# Side-chain chemistry at a minibinder interface with GDP-mannose pyrophosphatase

This site on a bacterial GDP-mannose pyrophosphatase asks a binder to cover nonpolar surface while accommodating the polar groups around it. A leucine and a valine lie among several glutamates, an arginine and glycine-rich loops, and burying any of these polar groups costs it its interactions with water.

Target sequence: MARKEIKKWTTLSSRYIIKRPWLTARVDEVQLPDGRINPEHYVLEYPDWVNVIAITTLGQMVMIRQYRHAVDDVLIELCAGVAEQGETPLQAAQRELLEETGYAGGTWHELMTIGQNPSICTNVTHCFLAQGVERVSEQCLDPGEDIEVLLMSEREVYGLLADNQMLQALMAAPLWRYFATRQSTPPKLGGVAEGRGSVPTGADAPTQGAHTPPSLRATSPNLGEELPL

Starting minibinder, 79 residues: GLSNEKIILQMIQARVDVISARLGKPISKLSPGAAKLEALLKYYLAPGNTEDPSDEELRDIVRLYFQARKDYKKAIAAQ

Predicted complex (target, then binder):
């Protein structure tokens, strides 16, 4: 079945209205496919961004907690940052992980590339998975940065996603991709079978009762009754 | 495969190369600490060298790198 063609616009002119190291905005005069002119289409120019799902040699996820002024809140997120001139996205992600958390090393894979707001933003975010990272230093934060490193289990991080506690989509999307991929892959041999865990407890999530009860004798998954572990 | 130590040192070397290119000179010209960093990277990443730094030495190398990066940021801000 053929899809309807949606035509691109034509940029007639552009001018910058803000051009600062941390914020570059332009306004485009554009012609729509039907010939109408929109004289005022705003575009934010950003360098590419990076983030990383970093998993320690002990299987914990390296998360960060910091204040985000635009939403006036303290959020738990992935380690993330801006690719600098001359860096590849991989190099930027490795540097940001080291600076923000002191973790480095491991085996790296590009997980996905996503846009944050393509109607006005020119850039993409490169998302990585790093397995087997180790802490090799203290944090090296810029003046005014206040970043707490949290080592969380995969189940705890999944709980944040399930409870809608991962506000930024650029953090939630790669995490959901990571967990979705694991659910479709059979467990590796050598994992400890169920029966070692005693009575399952709910996840550390504060919400209780709506989807309980978990199965008995499972390890403490919040959703054990759907997939007995 | 490479040890985690070598992977980390290669990452640092790649960043040092970017810094040097932007400065137009070797990082050894930034400070005595940057010169020590350059020498340690050259030693451990020499072709055929399989020796890894100790945990303490790796932490010291990372600390030298952080300082060199701070000095670099100051240098380019002054331009």
């Amino acid at each position: 079945m053929a899809r309807k063609e949606i035509k691109k616009w034509t940029t007639l002119s552009s001018r910058y209205i803000i051009k600062r190291p941390w914020l570059t905005a332009r306004v485009d005069e554009v012609q729509l496919p039907d010939g109408r002119i929109n004289p005022e289409h705003y575009v934010l120019e950003y360098p590419d961004w990076v983030n990383v799902i970093a998993i320690t040699t002990l299987g914990q996820m390296v998360m960060i907690r910091q204040y985000r002024h635009a939403v006036d809140d303290v959020l738990i997120e992935l380690c993330a940052g801006v690719a600098e001139q001359g860096e590849t996205p991989l190099q930027a992600a490795q540097r940001e992980l080291l600076e923000e958390t002191g973790y480095a090393g491991g085996t790296w894979h590009e997980l996905m590339t996503i846009g944050q707001n393509p109607s006005i933003c020119t850039n993409v975010t490169h998302c990585f998975l790093a397995q087997g990272v180790e802490r090799v230093s203290e944090q090296c934060l810029d003046p005014g940065e206040d970043i707490e490193v949290l080592l969380m289990s995969e189940r705890e991080v999944y709980g944040l996603l399930a409870d809608n506690q991962m506000l930024q989509a650029l953090m939630a999307a790669p995490l959901w991709r990571y967990f979705a991929t694991r659910q479709s892959t059979p467990p590796k041999l050598g994992g400890v079978a169920e029966g070692r865990g005693s009575v399952p407890t709910g996840a550390d999530a504060p919400t209780q009762g709506a989807h309980t009860p978990p199965s008995l004798r499972a390890t403490s998954p919040n959703l054990g009754e759907e997939l007995p572990l | 495969g490479l040890s985690n130590e070598k992977i980390i040192l290669q990452m640092i070397q790649a960043r040092v190369d970017v810094i040097s290119a932007r400065l137009g000179k070797p990082i050894s010209k930034l400070s005595p600490g940057a010169a020590k960093l350059e020498a340690l990277l050259k030693y451990y990443l020499a072709p055929g060298n399989t020796e890894d730094p100790s945990d303490e030495e790796l932490r010291d190398i990372v600390r030298l790198y952080f300082q060199a990066r701070k000095d670099y940021k100051k240098a380019i801000a002054a331009q």

All structures and binding changes described here are computational predictions, not experimental observations. Each trial makes one mutation in the parent, the best design up to that point, and is judged against it.

## Helices 1 and 3 and a binder loop

Trial 1 makes I8N in binder helix 1, where Ile8 rests against target Ala104 and Gly105. The variant is a poorer predicted binder and is set aside. Asn8 only grazes those residues, the binder shifts, and packing is lost between binder Arg15 and target Glu87 and between binder Arg69 and target Arg95. A nonpolar side chain here probably helps to seat the helix.

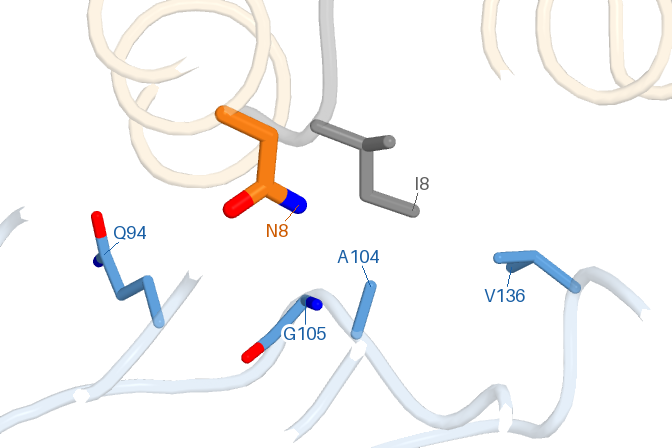
Binder mutation I8N, with the old side chain in gray, the new one in orange, and target Gln94, Ala104, Gly105 and Val136 in blue. Only one of the repeated predictions is pictured each time, with dashes for its possible hydrogen bonds; only those that persist from model to model count as bonds in the text.

Trial 2, R69Y, replaces a helix 3 arginine that forms salt bridges with target Glu84 and Glu99 while lying against the like-charged target Arg95. By the model, binding is about as likely as before, and the parent stays. Tyr69 hydrogen-bonds to Glu84 and contacts Arg95 and Glu99. These interactions, with relief from charge repulsion, may offset the lost salt bridges.

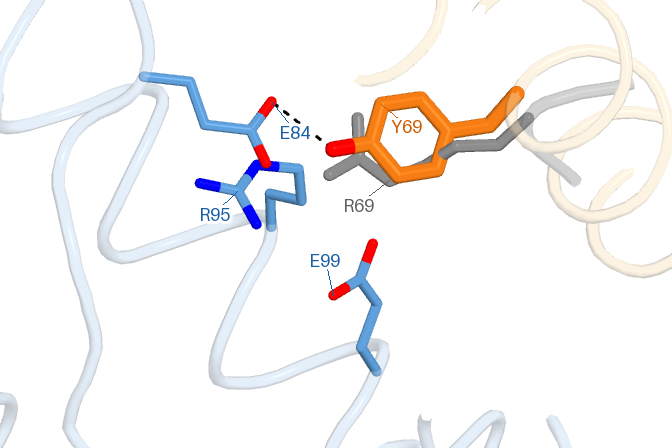
Binder mutation R69Y beside target Glu84, Arg95 and Glu99.

Trial 3 introduces N4M near the start of helix 1, where Asn4 hydrogen-bonds to target Glu134 and the backbone of target Gly106. The model makes this variant less likely to bind, so Asn4 is kept. Methionine lies against Glu134 but forms neither hydrogen bond, suggesting that packing alone cannot replace a polar interaction here.

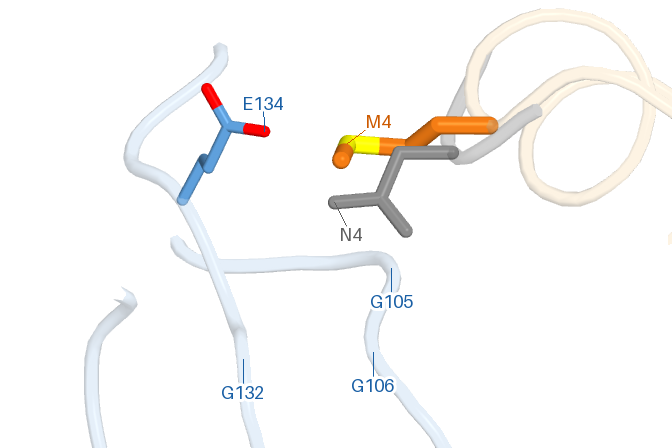
Binder mutation N4M with target Gly105, Gly106, Gly132 and Glu134.

Trial 4, G48D, alters a binder loop glycine that has no persistent contact with the target. Predicted binding is essentially unchanged, and the mutation is not retained. Asp48 also stays clear of the target, which may explain the result, although the binder shifts and its Asn4 gains packing against target Glu134.

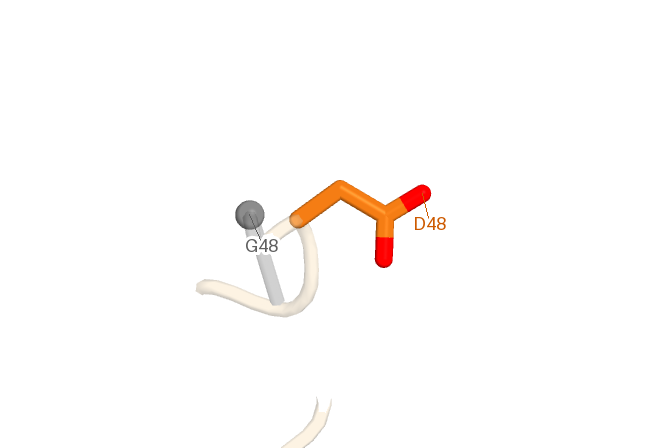
Binder mutation G48D, with the old binder superimposed on the new pose and no target residue near enough to draw.

## Around the target helix

Trial 5 makes M11Q in helix 1, where Met11 leans on Gln94 of the target helix. The result is a far better predicted binder and becomes the parent. Gln11 keeps the Gln94 contact, reaches target Gly105 and hydrogen-bonds to its backbone. The pose adjusts, and binder Asn4 gains packing against target Glu134. Glycine leaves its backbone accessible, so the improvement plausibly comes from an amide satisfying a polar group that methionine could not.

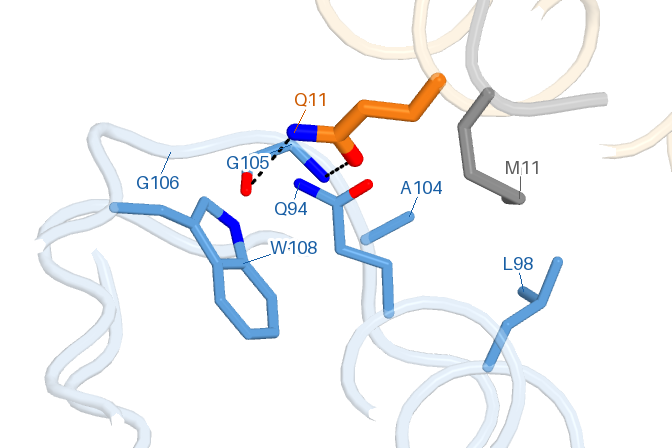
Binder mutation M11Q among target Gln94, Leu98, Ala104, Gly105, Gly106 and Trp108.

Trial 6, F66V, changes a helix 3 phenylalanine that spans target Leu98, Glu99 and Cys140. Binding is less likely, by the model, and Phe66 stays. Val66 touches only Cys140, and a new salt bridge between binder Lys73 and target Glu84 does not make up the difference. The short, branched side chain appears unable to reach the target helix.

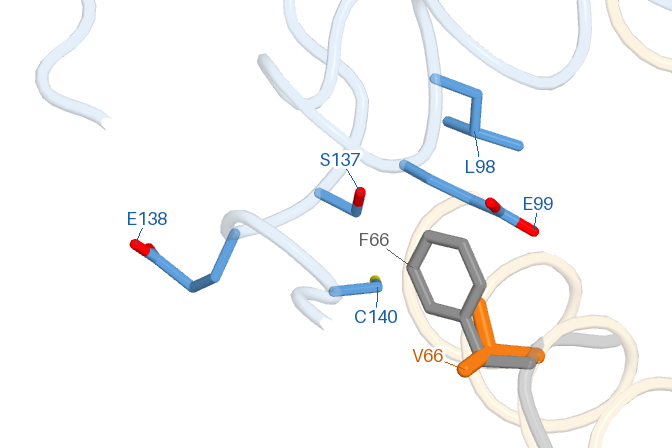
Binder mutation F66V with target Leu98, Glu99, Ser137, Glu138 and Cys140.

Trial 7 tests F66Y on the same ring, which covers target Leu98, Glu99 and Cys140. Variant and parent are comparable predicted binders, so the parent stands. Tyr66 preserves those contacts, adds target Gln139 and hydrogen-bonds to the backbones of target Leu98 and Glu138. Binder Arg59 also meets target Ser137, and binder Arg63 forms a salt bridge with Glu138. Taken with the valine result, this points to the ring's packing as the main contribution. The added polar interactions may only repay the cost of displacing water.

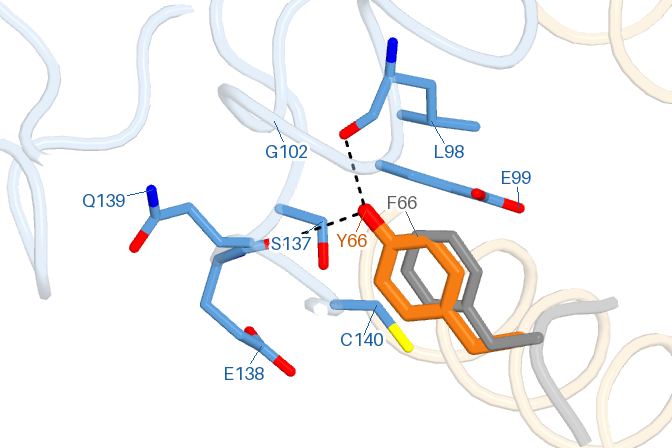
Binder mutation F66Y with target Leu98, Glu99, Gly102 and Ser137 through Cys140.

Trial 8 makes R15Q in helix 1. In the current parent, Arg15 lies against target Gln94 and Arg95 and hydrogen-bonds to the Gln94 backbone. This variant is a better predicted binder, and M11Q/R15Q becomes the parent. Gln15 still contacts Arg95 and now hydrogen-bonds to target Glu87 and the backbone of target Gln91. Elsewhere, binder Asn4 gains a hydrogen bond to the target Gly106 backbone, and binder Lys73 pairs with target Glu84. A neutral amide probably suits this spot because it offers hydrogen bonds without placing a positive charge beside Arg95.

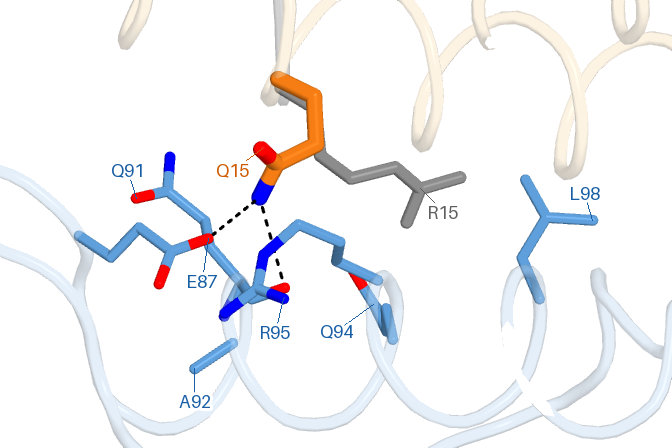
Binder mutation R15Q among target Glu87, Gln91, Ala92, Gln94, Arg95 and Leu98.

## The flanks of helix 3

Trial 9, R63Q, replaces a helix 3 arginine with no lasting target contact in the parent. The variant is about as likely to bind, by the model, and is not adopted. Gln63 merely brushes target Ser137, apparently too lightly to matter.

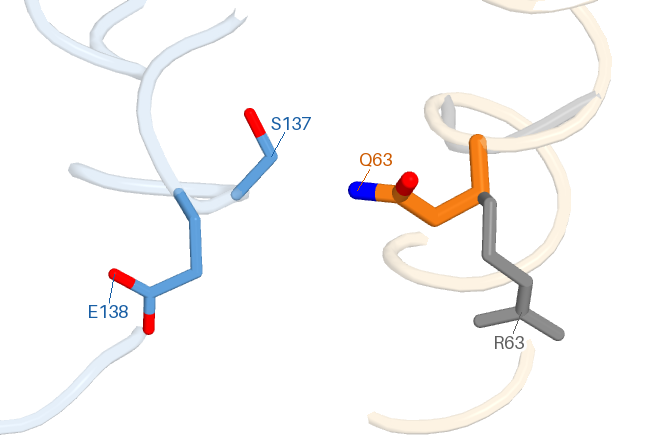
Binder mutation R63Q near target Ser137 and Glu138, with the old binder superimposed on the new pose.

Trial 10 makes L64M at the neighboring position, where leucine does not engage the target. Predicted binding holds level, and Leu64 is kept. Methionine finds no target partner either, so this exchange of nonpolar residues probably leaves the interface undisturbed.

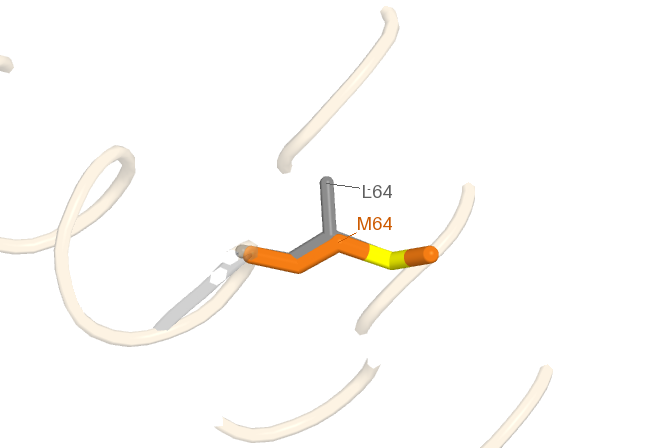
Binder mutation L64M, with no target residue close enough to show.

Trial 11 introduces K70T in helix 3, where Lys70 has only glancing contact with target Cys140. The result is an equivalent predicted binder, and the parent is unchanged. Thr70 makes no stable target contact. Binder Val62 gains packing against target Val136, while binder Lys73 trades its salt bridge with target Glu84 for one with target Asp142, plausibly an even exchange.

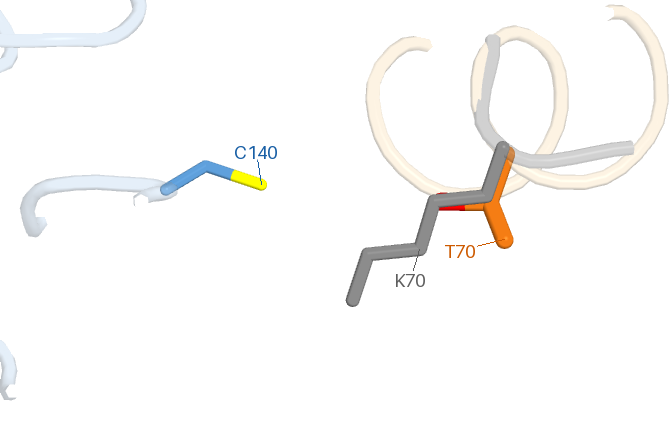
Binder mutation K70T beside target Cys140.

## Helix 2 and the preceding loop

Trial 12, A35D, changes a helix 2 alanine that lies outside the interface. By the model, binding is no more or less likely, and Ala35 stays. Asp35 also lacks a target partner, so its charge is presumably too remote to have much effect.

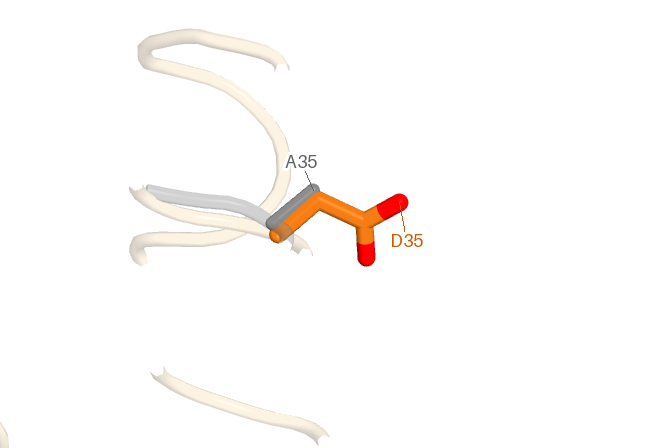
Binder mutation A35D, with no target residue within drawing range.

Trial 13 reverses a charge with K25E, at a binder loop lysine that makes no consistent target contact. The variant is a similar predicted binder and is not carried forward. Glu25 remains unengaged, suggesting that the interface is insensitive to the sign of this charge.

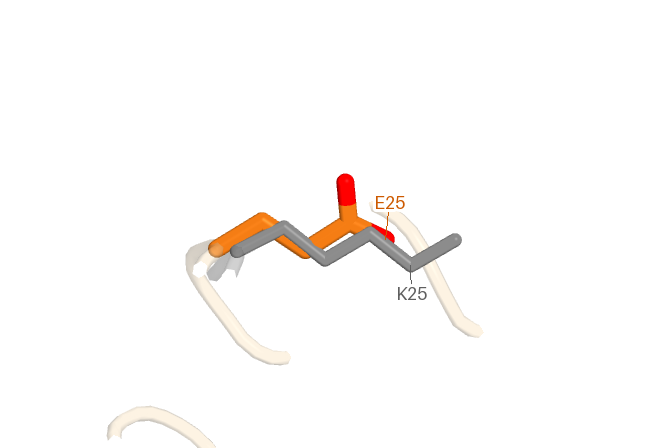
Binder mutation K25E, with no target residue near enough to appear.

## Along the target loop from Glu134 to Glu138

Trial 14 makes R59D in helix 3, where Arg59 skims target Val136 and Glu138. Predicted binding is much the same, and the parent is retained. Asp59 lightly touches those residues and target Ser137. Contact is probably too loose for a negative charge near Glu138 to carry a clear penalty.

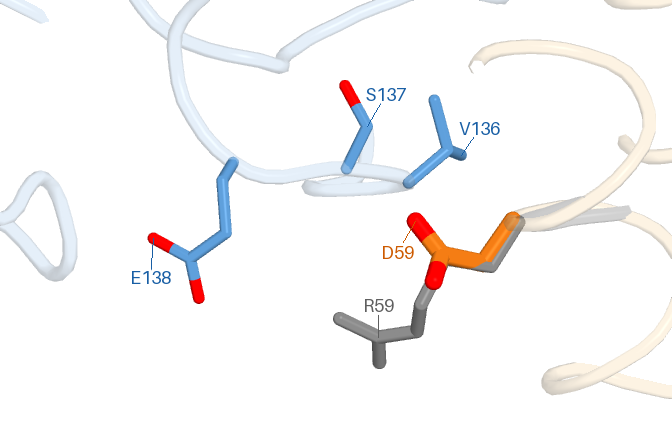
Binder mutation R59D near target Val136, Ser137 and Glu138.

Trial 15 tests N4H in helix 1. The parent's Asn4 rests against target Glu134 and hydrogen-bonds both to it and to the target Gly106 backbone. The model finds the two designs about equally likely to bind, so Asn4 remains. His4 loses the backbone bond but keeps the packing and hydrogen bond with Glu134. Methionine, tested in an earlier parent, loses both bonds and is a poorer predicted binder, which suggests that the bond to Glu134 is the one to preserve.

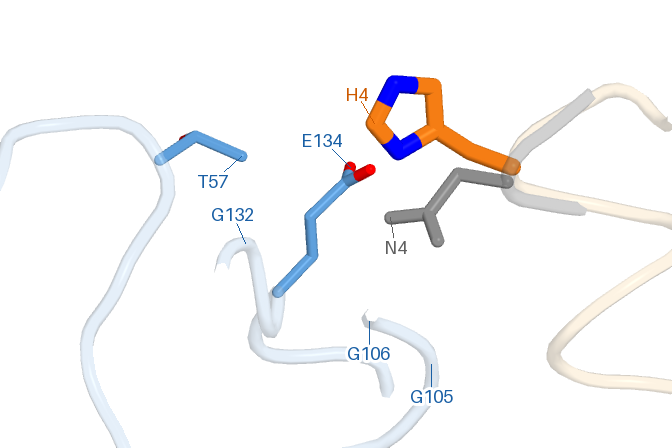
Binder mutation N4H with target Thr57, Gly105, Gly106, Gly132 and Glu134.

## The interface as a whole

The best design in the series is M11Q/R15Q. It is a far better predicted binder than the starting design, and its interface is modelled with confidence.

Final sequence: GLSNEKIILQQIQAQVDVISARLGKPISKLSPGAAKLEALLKYYLAPGNTEDPSDEELRDIVRLYFQARKDYKKAIAAQ

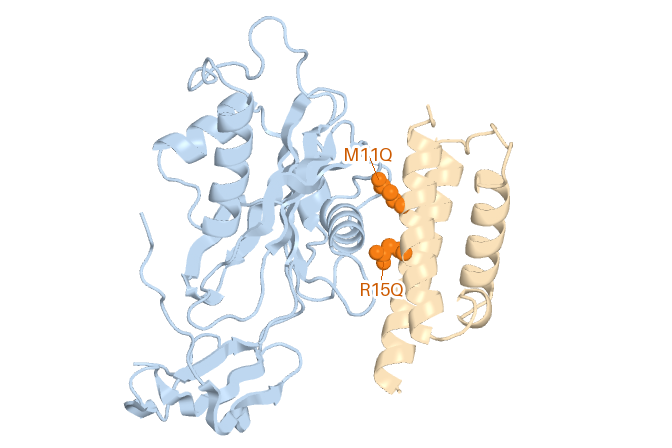
The final complex, with the target in pale blue, the binder in pale orange and the side chains changed by M11Q/R15Q as orange spheres.

The predictions favor a binder that presents helices 1 and 3 to this site. On helix 1, they favor glutamine at position 11, bonding to the target Gly105 backbone, and at position 15, bonding to target Glu87 and the Gln91 backbone. Position 4 suits a hydrogen-bonding partner for target Glu134, either asparagine or histidine, while position 8 suits a nonpolar residue such as isoleucine against target Ala104, Gly105 and Val136.

On helix 3, they favor an aromatic ring at position 66, spanning target Leu98, Glu99 and Cys140. Position 69 accepts arginine or tyrosine, both of which engage target Glu84. Binder Leu58, Val62 and Tyr65 cover target Val136 and Leu98, although no trial tests their contribution.

The substitutions tried at binder positions 25, 35, 48, 59, 63, 64 and 70 make little predicted difference. What the model disfavors is a small polar residue at position 8, a short side chain at 66, methionine at 4 or 11 where a hydrogen bond is available, and arginine at 15 beside the target's Arg95.